User: The target is the bacterial UPF0352 protein Spea_1764: MAIQSKYSNAQVESIIAELLAVLEKHQSPTDLSLMALGNCVTHLLQKKVPAEAREVVAEQFAKALSRSVKS

The starting antibody Fv is: VH: QVQLVQSGAEVKKPGASVKVSCKGSGYKLNVLFLHWVRQAPGQRLEWIGEIELMFEMVKYNQKFKGRVTLTVDISASTAYMELSSLRSEDTAVYYCARLPLARSVDKEDIWGQGTLVTVSS VL: DVVMTQSPLSLPVTPGEPASISCRSSQSVVDSKGYTYLNWYLQKPGQSPQLLIYGVSNRASGVPDRFSGSGSGTDFTLKISRVEAEDVGVYYCMQNLQSPYTFGQGTKVEIK

Predicted complex (target, then binder):
């Protein structure tokens, strides 16, 4: 099951590279980095997703993350 | 290390479909984008499309116009490319690959061994 | 689509001599932040392609320093300072800024 992407790979990879560069600039250990990134996701969901859909979107994000890091 | 191992050669008739698998070994399919590229005999490399593995977002070369479907089974560490309505000009070696960008965080170059698909009547 | 044009298409060389391959894109492969999305690949006989150079001039892991890339905008060059027998194969430039990603015609390097 596949969803058409509307974003270029260059755009996605640039954003990822810049986010990680900020963490590196602060010499952020992993736990601090995860705390910061988690709060960014929470902020976006609270500001951009209607309240009634937030829990469903958060669960979908968590499942995608868990699936991606599974070995 | 990480390897991409593809399914074996296929012989198909025009109008049929083929589904090529690409299994990650070592530390699985932990790349952000997995690409499919083909090469017809004596011809240049041709990009088919890509799948983003976290959210399963796809992008296709419009040359294939709805004939290609990319999927992934993360639990099996296996990606798939299905090409339908085969024509003789689809005879090619099909590769799965990581194709790093100038700004990619992970710069690993990984290619499957290729899968020969032959379309003949 | 961005058309990638290579020159020459066939390049016979004597071992120890330099080689130079040109690649031209039909439109800019530079993003709004100034990064250039141009890779070079080598396909040795009977093998899958392998990355030599990414982002114009950065050598991929394990690639000898006799390989170098240069260029800007739409004009790019791959140089091999001293060709070795193991360098035979077909060299492709590729742009990966705009979908669909596109490859050049290939330059066949062979020992004469």
């Amino acid at each position: 099951m596949a969803i058409q992407s509307k974003y270029s790979n260059a755009q996605v990879e640039s954003i990822i590279a810049e986010l990680l560069a900020v963490l590196e600039k602060h010499q952020s250990p992993t736990d601090l980095s995860l705390m910061a990134l988690g709060n960014c996701v929470t902020h976006l969901l609270q500001k951009k997703v209607p309240a009634e859909a937030r829990e469903v979107v958060a669960e979908q994000f968590a499942k995608a993350l868990s699936r991606s890091v599974k070995s | 290390q990480v390897q991409l191992v593809q399914s074996g050669a296929e012989v198909k008739k025009p109008g049929a479909s083929v589904k090529v698998s690409c299994k990650g070994s070592g530390y699985k399919l932990n790349v952000l984008f997995l690409h499919w590229v083909r090469q017809a005999p004596g011809q240049r490399l041709e990009w088919i499309g890509e799948i983003e593995l976290m959210f399963e977002m796809v992008k296709y070369n419009q040359k294939f116009k709805g004939r290609v479907t990319l999927t992934v089974d993360i639990s099996a560490s296996t990606a798939y490319m299905e090409l339908s309505s085969l024509r003789s000009e689809d005879t090619a070696v099909y590769y799965c690959a990581r194709l790093p960008l100038a700004r990619s965080v992970d710069k690993e170059d990984i290619w499957g061994q290729g899968t020969l698909v032959t379309v003949s009547s | 689509d961005v058309v990638m044009t290579q020159s020459p298409l066939s390049l016979p060389v004597t071992p120890g001599e330099p080689a130079s391959i040109s690649c031209r894109s039909s439109q800019s492969v530079v993003d709004s932040k100034g990064y250039t999305y141009l890779n070079w690949y080598l396909q040795k006989p009977g093998q899958s392609p392998q990355l030599l150079i990414y982002g114009v001039s950065n050598r991929a892991s394990g690639v000898p320093d006799r390989f170098s890339g240069s260029g800007s905008g739409t004009d790019f060059t791959l140089k091999i300072s001293r060709v070795e027998a193991e360098d035979v194969g077909v060299y492709y430039c590729m742009q990966n800024l705009q979908s669909p990603y596109t490859f050049g015609q290939g330059t066949k390097v062979e020992i004469k």

Where is the site?

Advisor: It spans the target's N-terminal loop from Ala2 to Ser8, a helix from Asn9 to Leu20, a second helical patch from Phe61 to Ser68, and Ser71. Numbering runs sequentially along each chain, without an antibody scheme. Every structure and effect on binding here is computed by a predictive model, not measured.

User: What do heavy-chain V31K, E56Q and M57A do?

Advisor: Together they are predicted to be helpful, and this mutant becomes the running best. The starting antibody cannot be placed reliably on the target, but this one can. In CDR-H2, Ala57 rests against target Ser5, and Gln56 grazes target Ala2, Ile3 and Arg67. Lys31 in CDR-H1 finds no lasting partner. No single mutation can take the credit.

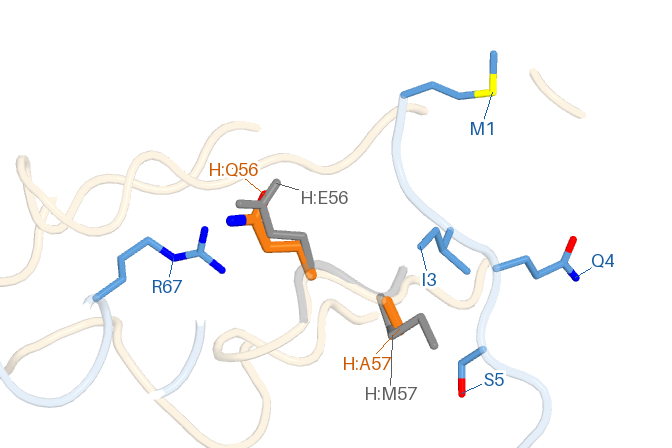
Heavy-chain E56Q and M57A near target Ile3, Ser5 and Arg67, with old side chains gray, new ones orange and target residues blue. These views use one predicted model apiece and draw its polar contacts as dashes; the text follows the consensus of the predictions, so the two can differ.

User: What about heavy-chain M54F with light-chain Y101L?

Advisor: The pair is predicted to help and is carried forward. Heavy-chain Met54 lies against target Ala64 and Leu65. Phe54 also reaches Phe61 and Ser68, keeping the backbone hydrogen bond to Arg67. In CDR-L3, Leu101 gives up tyrosine's hydrogen bond to target Asn9. Better coverage of the hydrophobic patch by an aromatic ring may outweigh that loss.

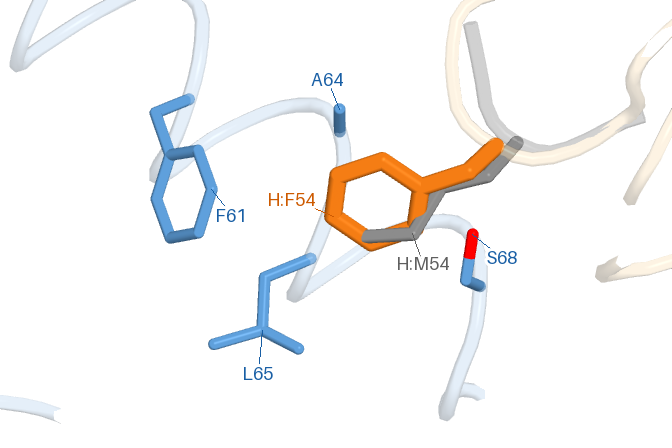
Heavy-chain M54F beside target Phe61, Ala64, Leu65 and Ser68.

User: And heavy-chain L32G and Q56E with light-chain K33N?

Advisor: They are predicted to be harmless, with no gain, so the running best stands. Heavy-chain Glu56 gains a salt bridge to target Arg67, while light-chain position 33 loses one to target Glu18. Heavy-chain Gly32 drops faint contacts with target Glu13 and Ile16, and heavy-chain Glu50 loses its hydrogen bond to target Asn9.

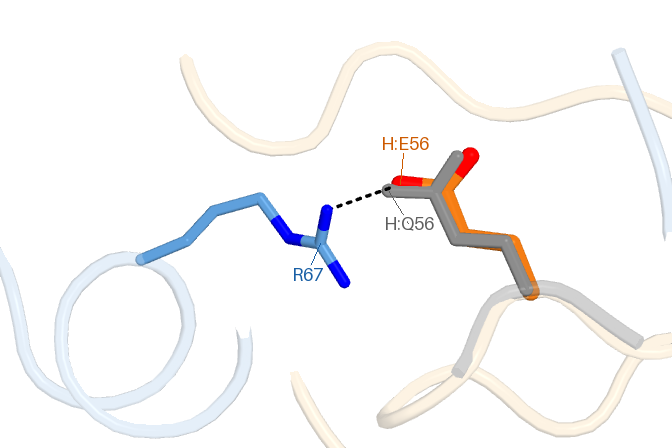
Heavy-chain Q56E beside target Arg67.

User: What does heavy-chain Q56E do alone?

Advisor: The prediction is neutral, and it is not kept. Glutamine only brushes target Ile3 and Arg67, whereas glutamate forms a salt bridge with Arg67. The attraction may merely repay the cost of stripping water from both charges.

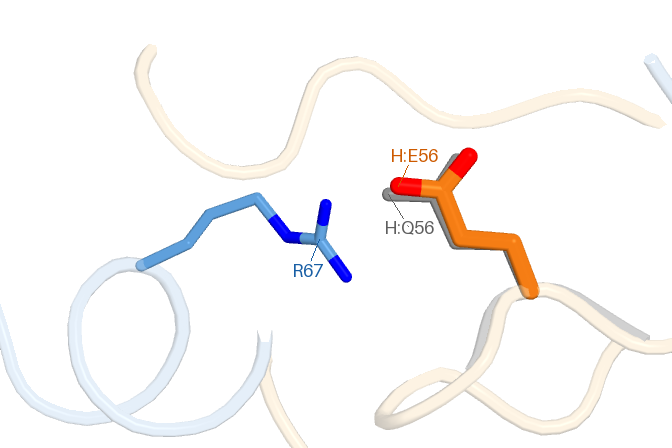
Heavy-chain Q56E with target Arg67.

User: How does heavy-chain R103Q fare?

Advisor: It is predicted to be very harmful. Arg103 in CDR-H3 lies along target Ser14 and Glu18, forming a salt bridge with the latter. With glutamine, the antibody has no reliable placement, suggesting that arginine's charge or reach matters.

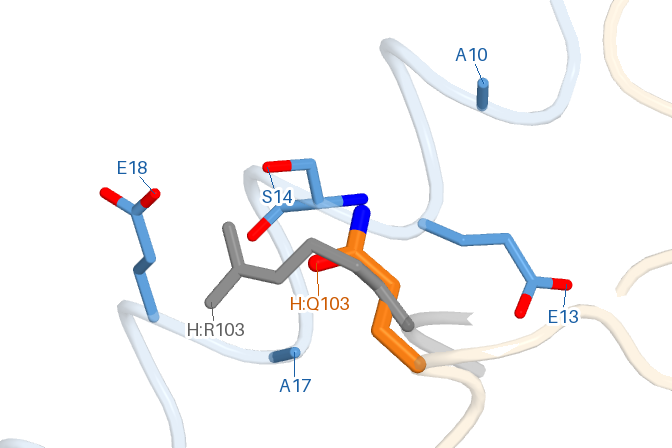
Heavy-chain R103Q near target Ser14, Ala17 and Glu18.

User: What about heavy-chain H35S and V58Q with light-chain L101G?

Advisor: This mutant comes out as very harmful, and its modelled position is uncertain. In the running best, heavy-chain His35 hydrogen-bonds to target Asn9, which light-chain Leu101 skims. Heavy-chain Val58 pairs backbone to backbone with target Ile3 and Ser5. Valine favors such extended pairing, but any of the mutations could be responsible.

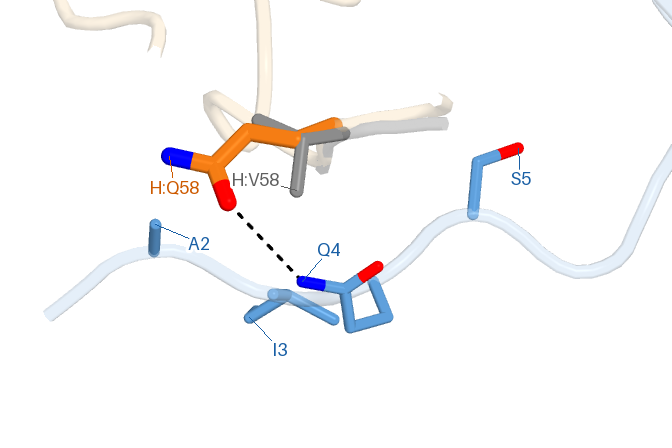
Heavy-chain V58Q beside target Ala2 through Ser5.

User: And heavy-chain N30S with F33Q?

Advisor: Severe harm is predicted for this CDR-H1 pair. Asn30 hydrogen-bonds with target Ser68, and Phe33 covers target Asn9, Val12 and Glu13. The mutant yields no dependable complex. Losing the ring's broad surface is a plausible cause, though the two effects cannot be separated.

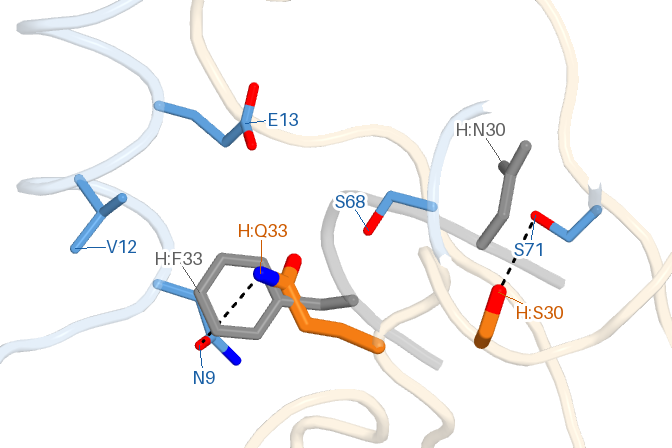
Heavy-chain F33Q and N30S near target Asn9, Val12, Glu13 and Ser68.

User: What happens with heavy-chain R103P?

Advisor: It is predicted to be very harmful, again leaving the placement unresolved. Like glutamine, proline cannot form arginine's salt bridge to target Glu18, and it may also distort the loop.

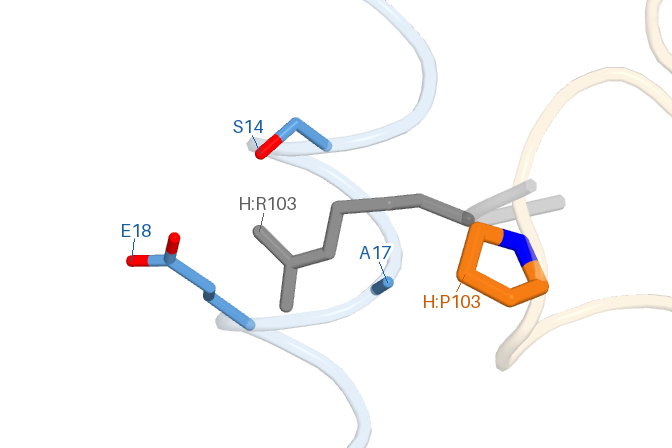
Heavy-chain R103P near target Ser14, Ala17 and Glu18.

User: And heavy-chain V105P?

Advisor: This one is predicted to be harmful, though less drastically. Val105 in CDR-H3 sits against target Ile16, Ala17 and Leu20, while proline keeps only Ile16. It probably covers this nonpolar helix face less well.

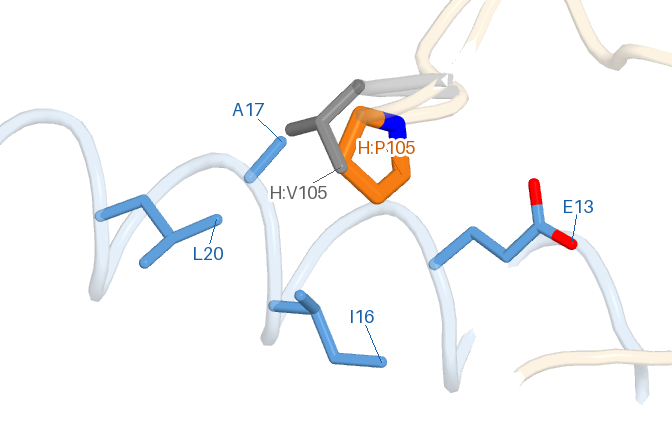
Heavy-chain V105P beside target Ile16, Ala17 and Leu20.

User: What does heavy-chain A57E do?

Advisor: It is predicted to be harmless, and the running best stays. Alanine nestles against target Ile3 and Ser5, which glutamate only grazes. Heavy-chain Arg103 also loses its close packing against target Glu18. Neither change appears to cost much.

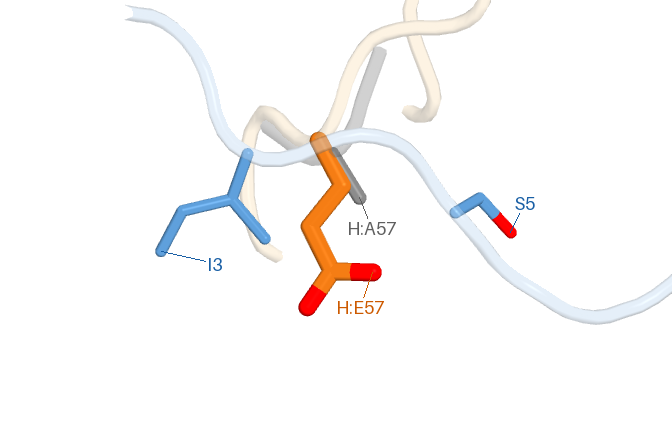
Heavy-chain A57E beside target Ile3 and Ser5.

User: How about heavy-chain Q56E and A57L with light-chain K33N?

Advisor: No real change is predicted, so none is kept. Heavy-chain Leu57 meets target Ile3 and Ser5 just as alanine does. Heavy-chain Glu56 gains the salt bridge to target Arg67, while light-chain Asn33 cannot keep the one to target Glu18.

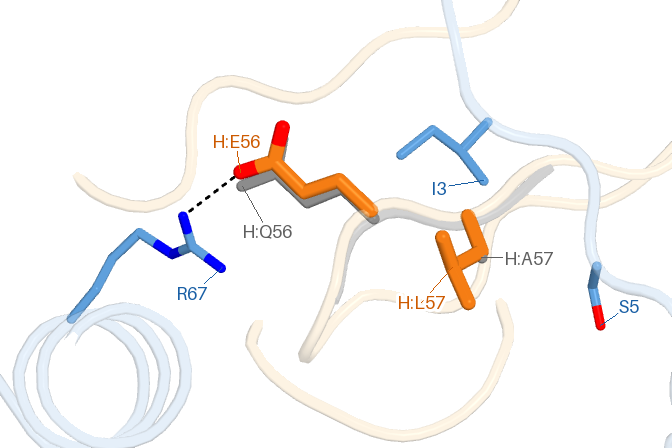
Heavy-chain A57L and Q56E near target Ile3, Ser5 and Arg67.

User: And heavy-chain F33M, F54Q and S104N?

Advisor: The combination is predicted to be very harmful, with no trustworthy arrangement of the complex. It removes the rings facing target Val12 and Phe61, along with the CDR-H3 serine that hydrogen-bonds to target Glu13. Disturbing contacts on both helices at once may be too much.

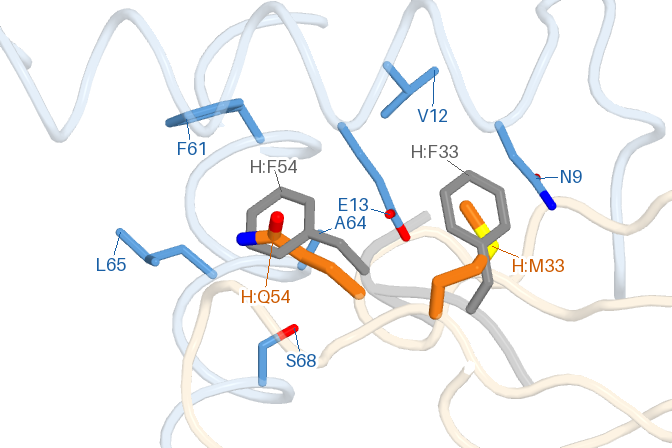
Heavy-chain F54Q and F33M near target Val12, Glu13, Phe61 and Leu65.

User: What about light-chain N96G?

Advisor: It is predicted to be very helpful and gives the new running best. This CDR-L3 position hardly touches target Ala10 before or after, so its own contacts do not explain the gain. Elsewhere, heavy-chain Leu32 settles against target Glu13, and heavy-chain His35 against target Asn9. Heavy-chain Glu50 shifts its hydrogen bond to that asparagine's backbone, while heavy-chain Lys59 loses contact with target Ser5 and a hydrogen bond to target Tyr7. Glycine may give neighboring loops room to reseat.

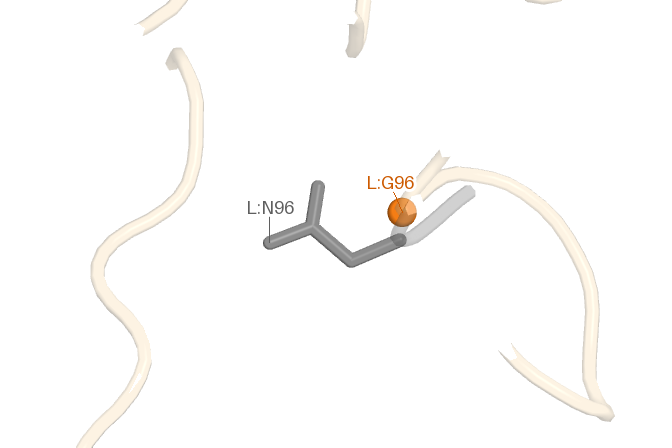
Light-chain N96G, with no target residue close enough to draw.

User: What do heavy-chain F54Y and V105W with light-chain S99T do?

Advisor: They are predicted to do considerable harm. Heavy-chain Tyr54 gains a hydrogen bond to the backbone of target Leu65 but loses Phe61, and heavy-chain Trp105 keeps target Leu20 but loses Ala17. Light-chain Thr99, like serine, only skims target Ser8. Heavy-chain Asn30 gains a hydrogen bond to target Lys70, but heavy-chain Leu32 and Phe33 pull away from target Glu13, and light-chain Lys33 loses its salt bridge. The added bulk may shift the whole fit.

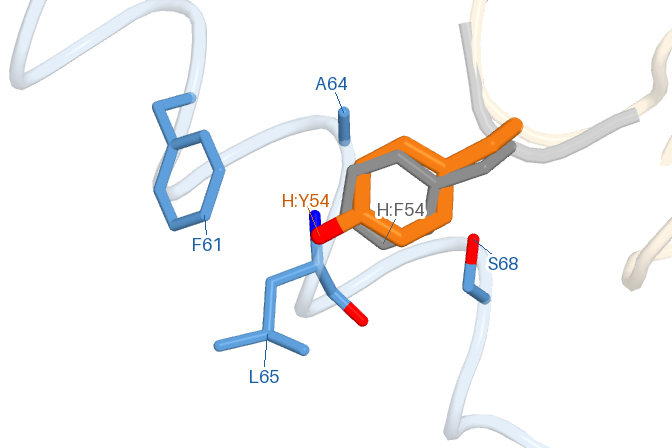
Heavy-chain F54Y beside target Phe61, Ala64, Leu65 and Ser68.

User: How does heavy-chain R103P fare with light-chain Gly96 present?

Advisor: It is still predicted to be very harmful. The antibody now keeps a defined position, but proline only brushes target Glu13, Ser14 and Ala17, losing the hydrogen bond to Ser14 and the salt bridge to Glu18. Heavy-chain Leu32 and Ser104 lose their hold on target Glu13, while heavy-chain Glu50 and Lys59 revert to their earlier contacts.

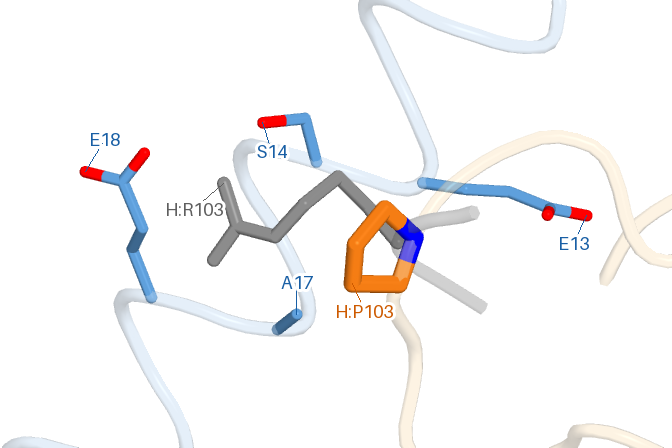
Heavy-chain R103P near target Glu13, Ser14, Ala17 and Glu18.

User: And heavy-chain A57S with L99R?

Advisor: The predicted effect is very harmful, and the docking becomes uncertain. Ala57 touches target Ile3 and Ser5, and Leu99 in CDR-H3 just reaches target Asn9. Since position 57 tolerates glutamate and leucine, a long charged arginine at 99 is the likelier cause, though it is not tested alone.

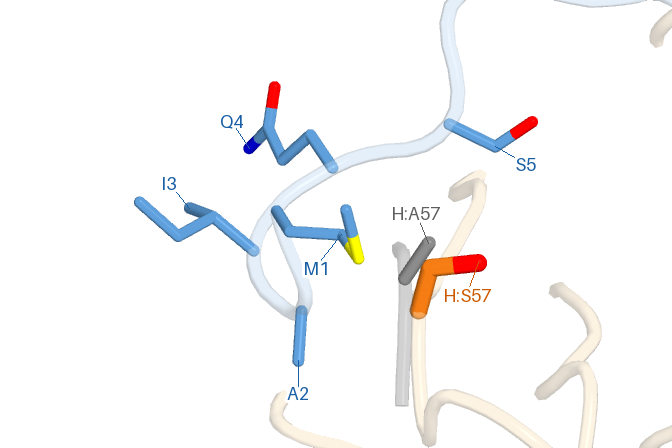
Heavy-chain A57S near target Ile3, Gln4 and Ser5.

User: Which design is best overall?

Advisor: The one carrying heavy-chain V31K, M54F, E56Q and M57A with light-chain N96G and Y101L. Its interface is modelled confidently, and its predicted binding is far better than the start's. Its sequence is: VH: QVQLVQSGAEVKKPGASVKVSCKGSGYKLNKLFLHWVRQAPGQRLEWIGEIELFFQAVKYNQKFKGRVTLTVDISASTAYMELSSLRSEDTAVYYCARLPLARSVDKEDIWGQGTLVTVSS VL: DVVMTQSPLSLPVTPGEPASISCRSSQSVVDSKGYTYLNWYLQKPGQSPQLLIYGVSNRASGVPDRFSGSGSGTDFTLKISRVEAEDVGVYYCMQGLQSPLTFGQGTKVEIK

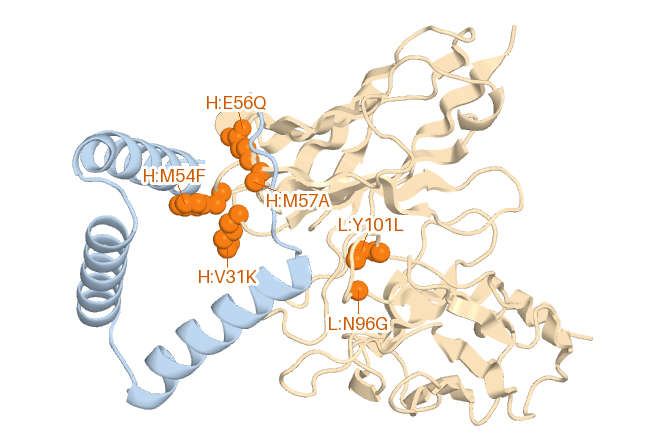
The final complex, with the target pale blue, the antibody pale orange and side chains that differ from the start as orange spheres.

User: What does this target want from a binder?

Advisor: The predictions favor an interface carried mainly by the heavy chain. Single mutations support heavy-chain Arg103 opposite target Glu18, a compact hydrophobic heavy-chain Val105 against target Ala17 and Leu20, and glycine at light-chain 96.

Less directly, they favor phenylalanines at heavy-chain 33 and 54, one on each helix. They also favor keeping the hydrogen bonds from heavy-chain Asn30, His35 and Ser104 to target Ser68, Asn9 and Glu13, respectively, and the backbone pairing of heavy-chain Val58 with the target's N-terminal loop. Heavy-chain 56 and 57 and light-chain 33 are more forgiving, and a salt bridge to target Arg67 brings no predicted gain.

They disfavor glutamine or proline at heavy-chain 103 and proline at 105. Combined mutants also caution against extra bulk at heavy-chain 54 and 105, and arginine at heavy-chain 99.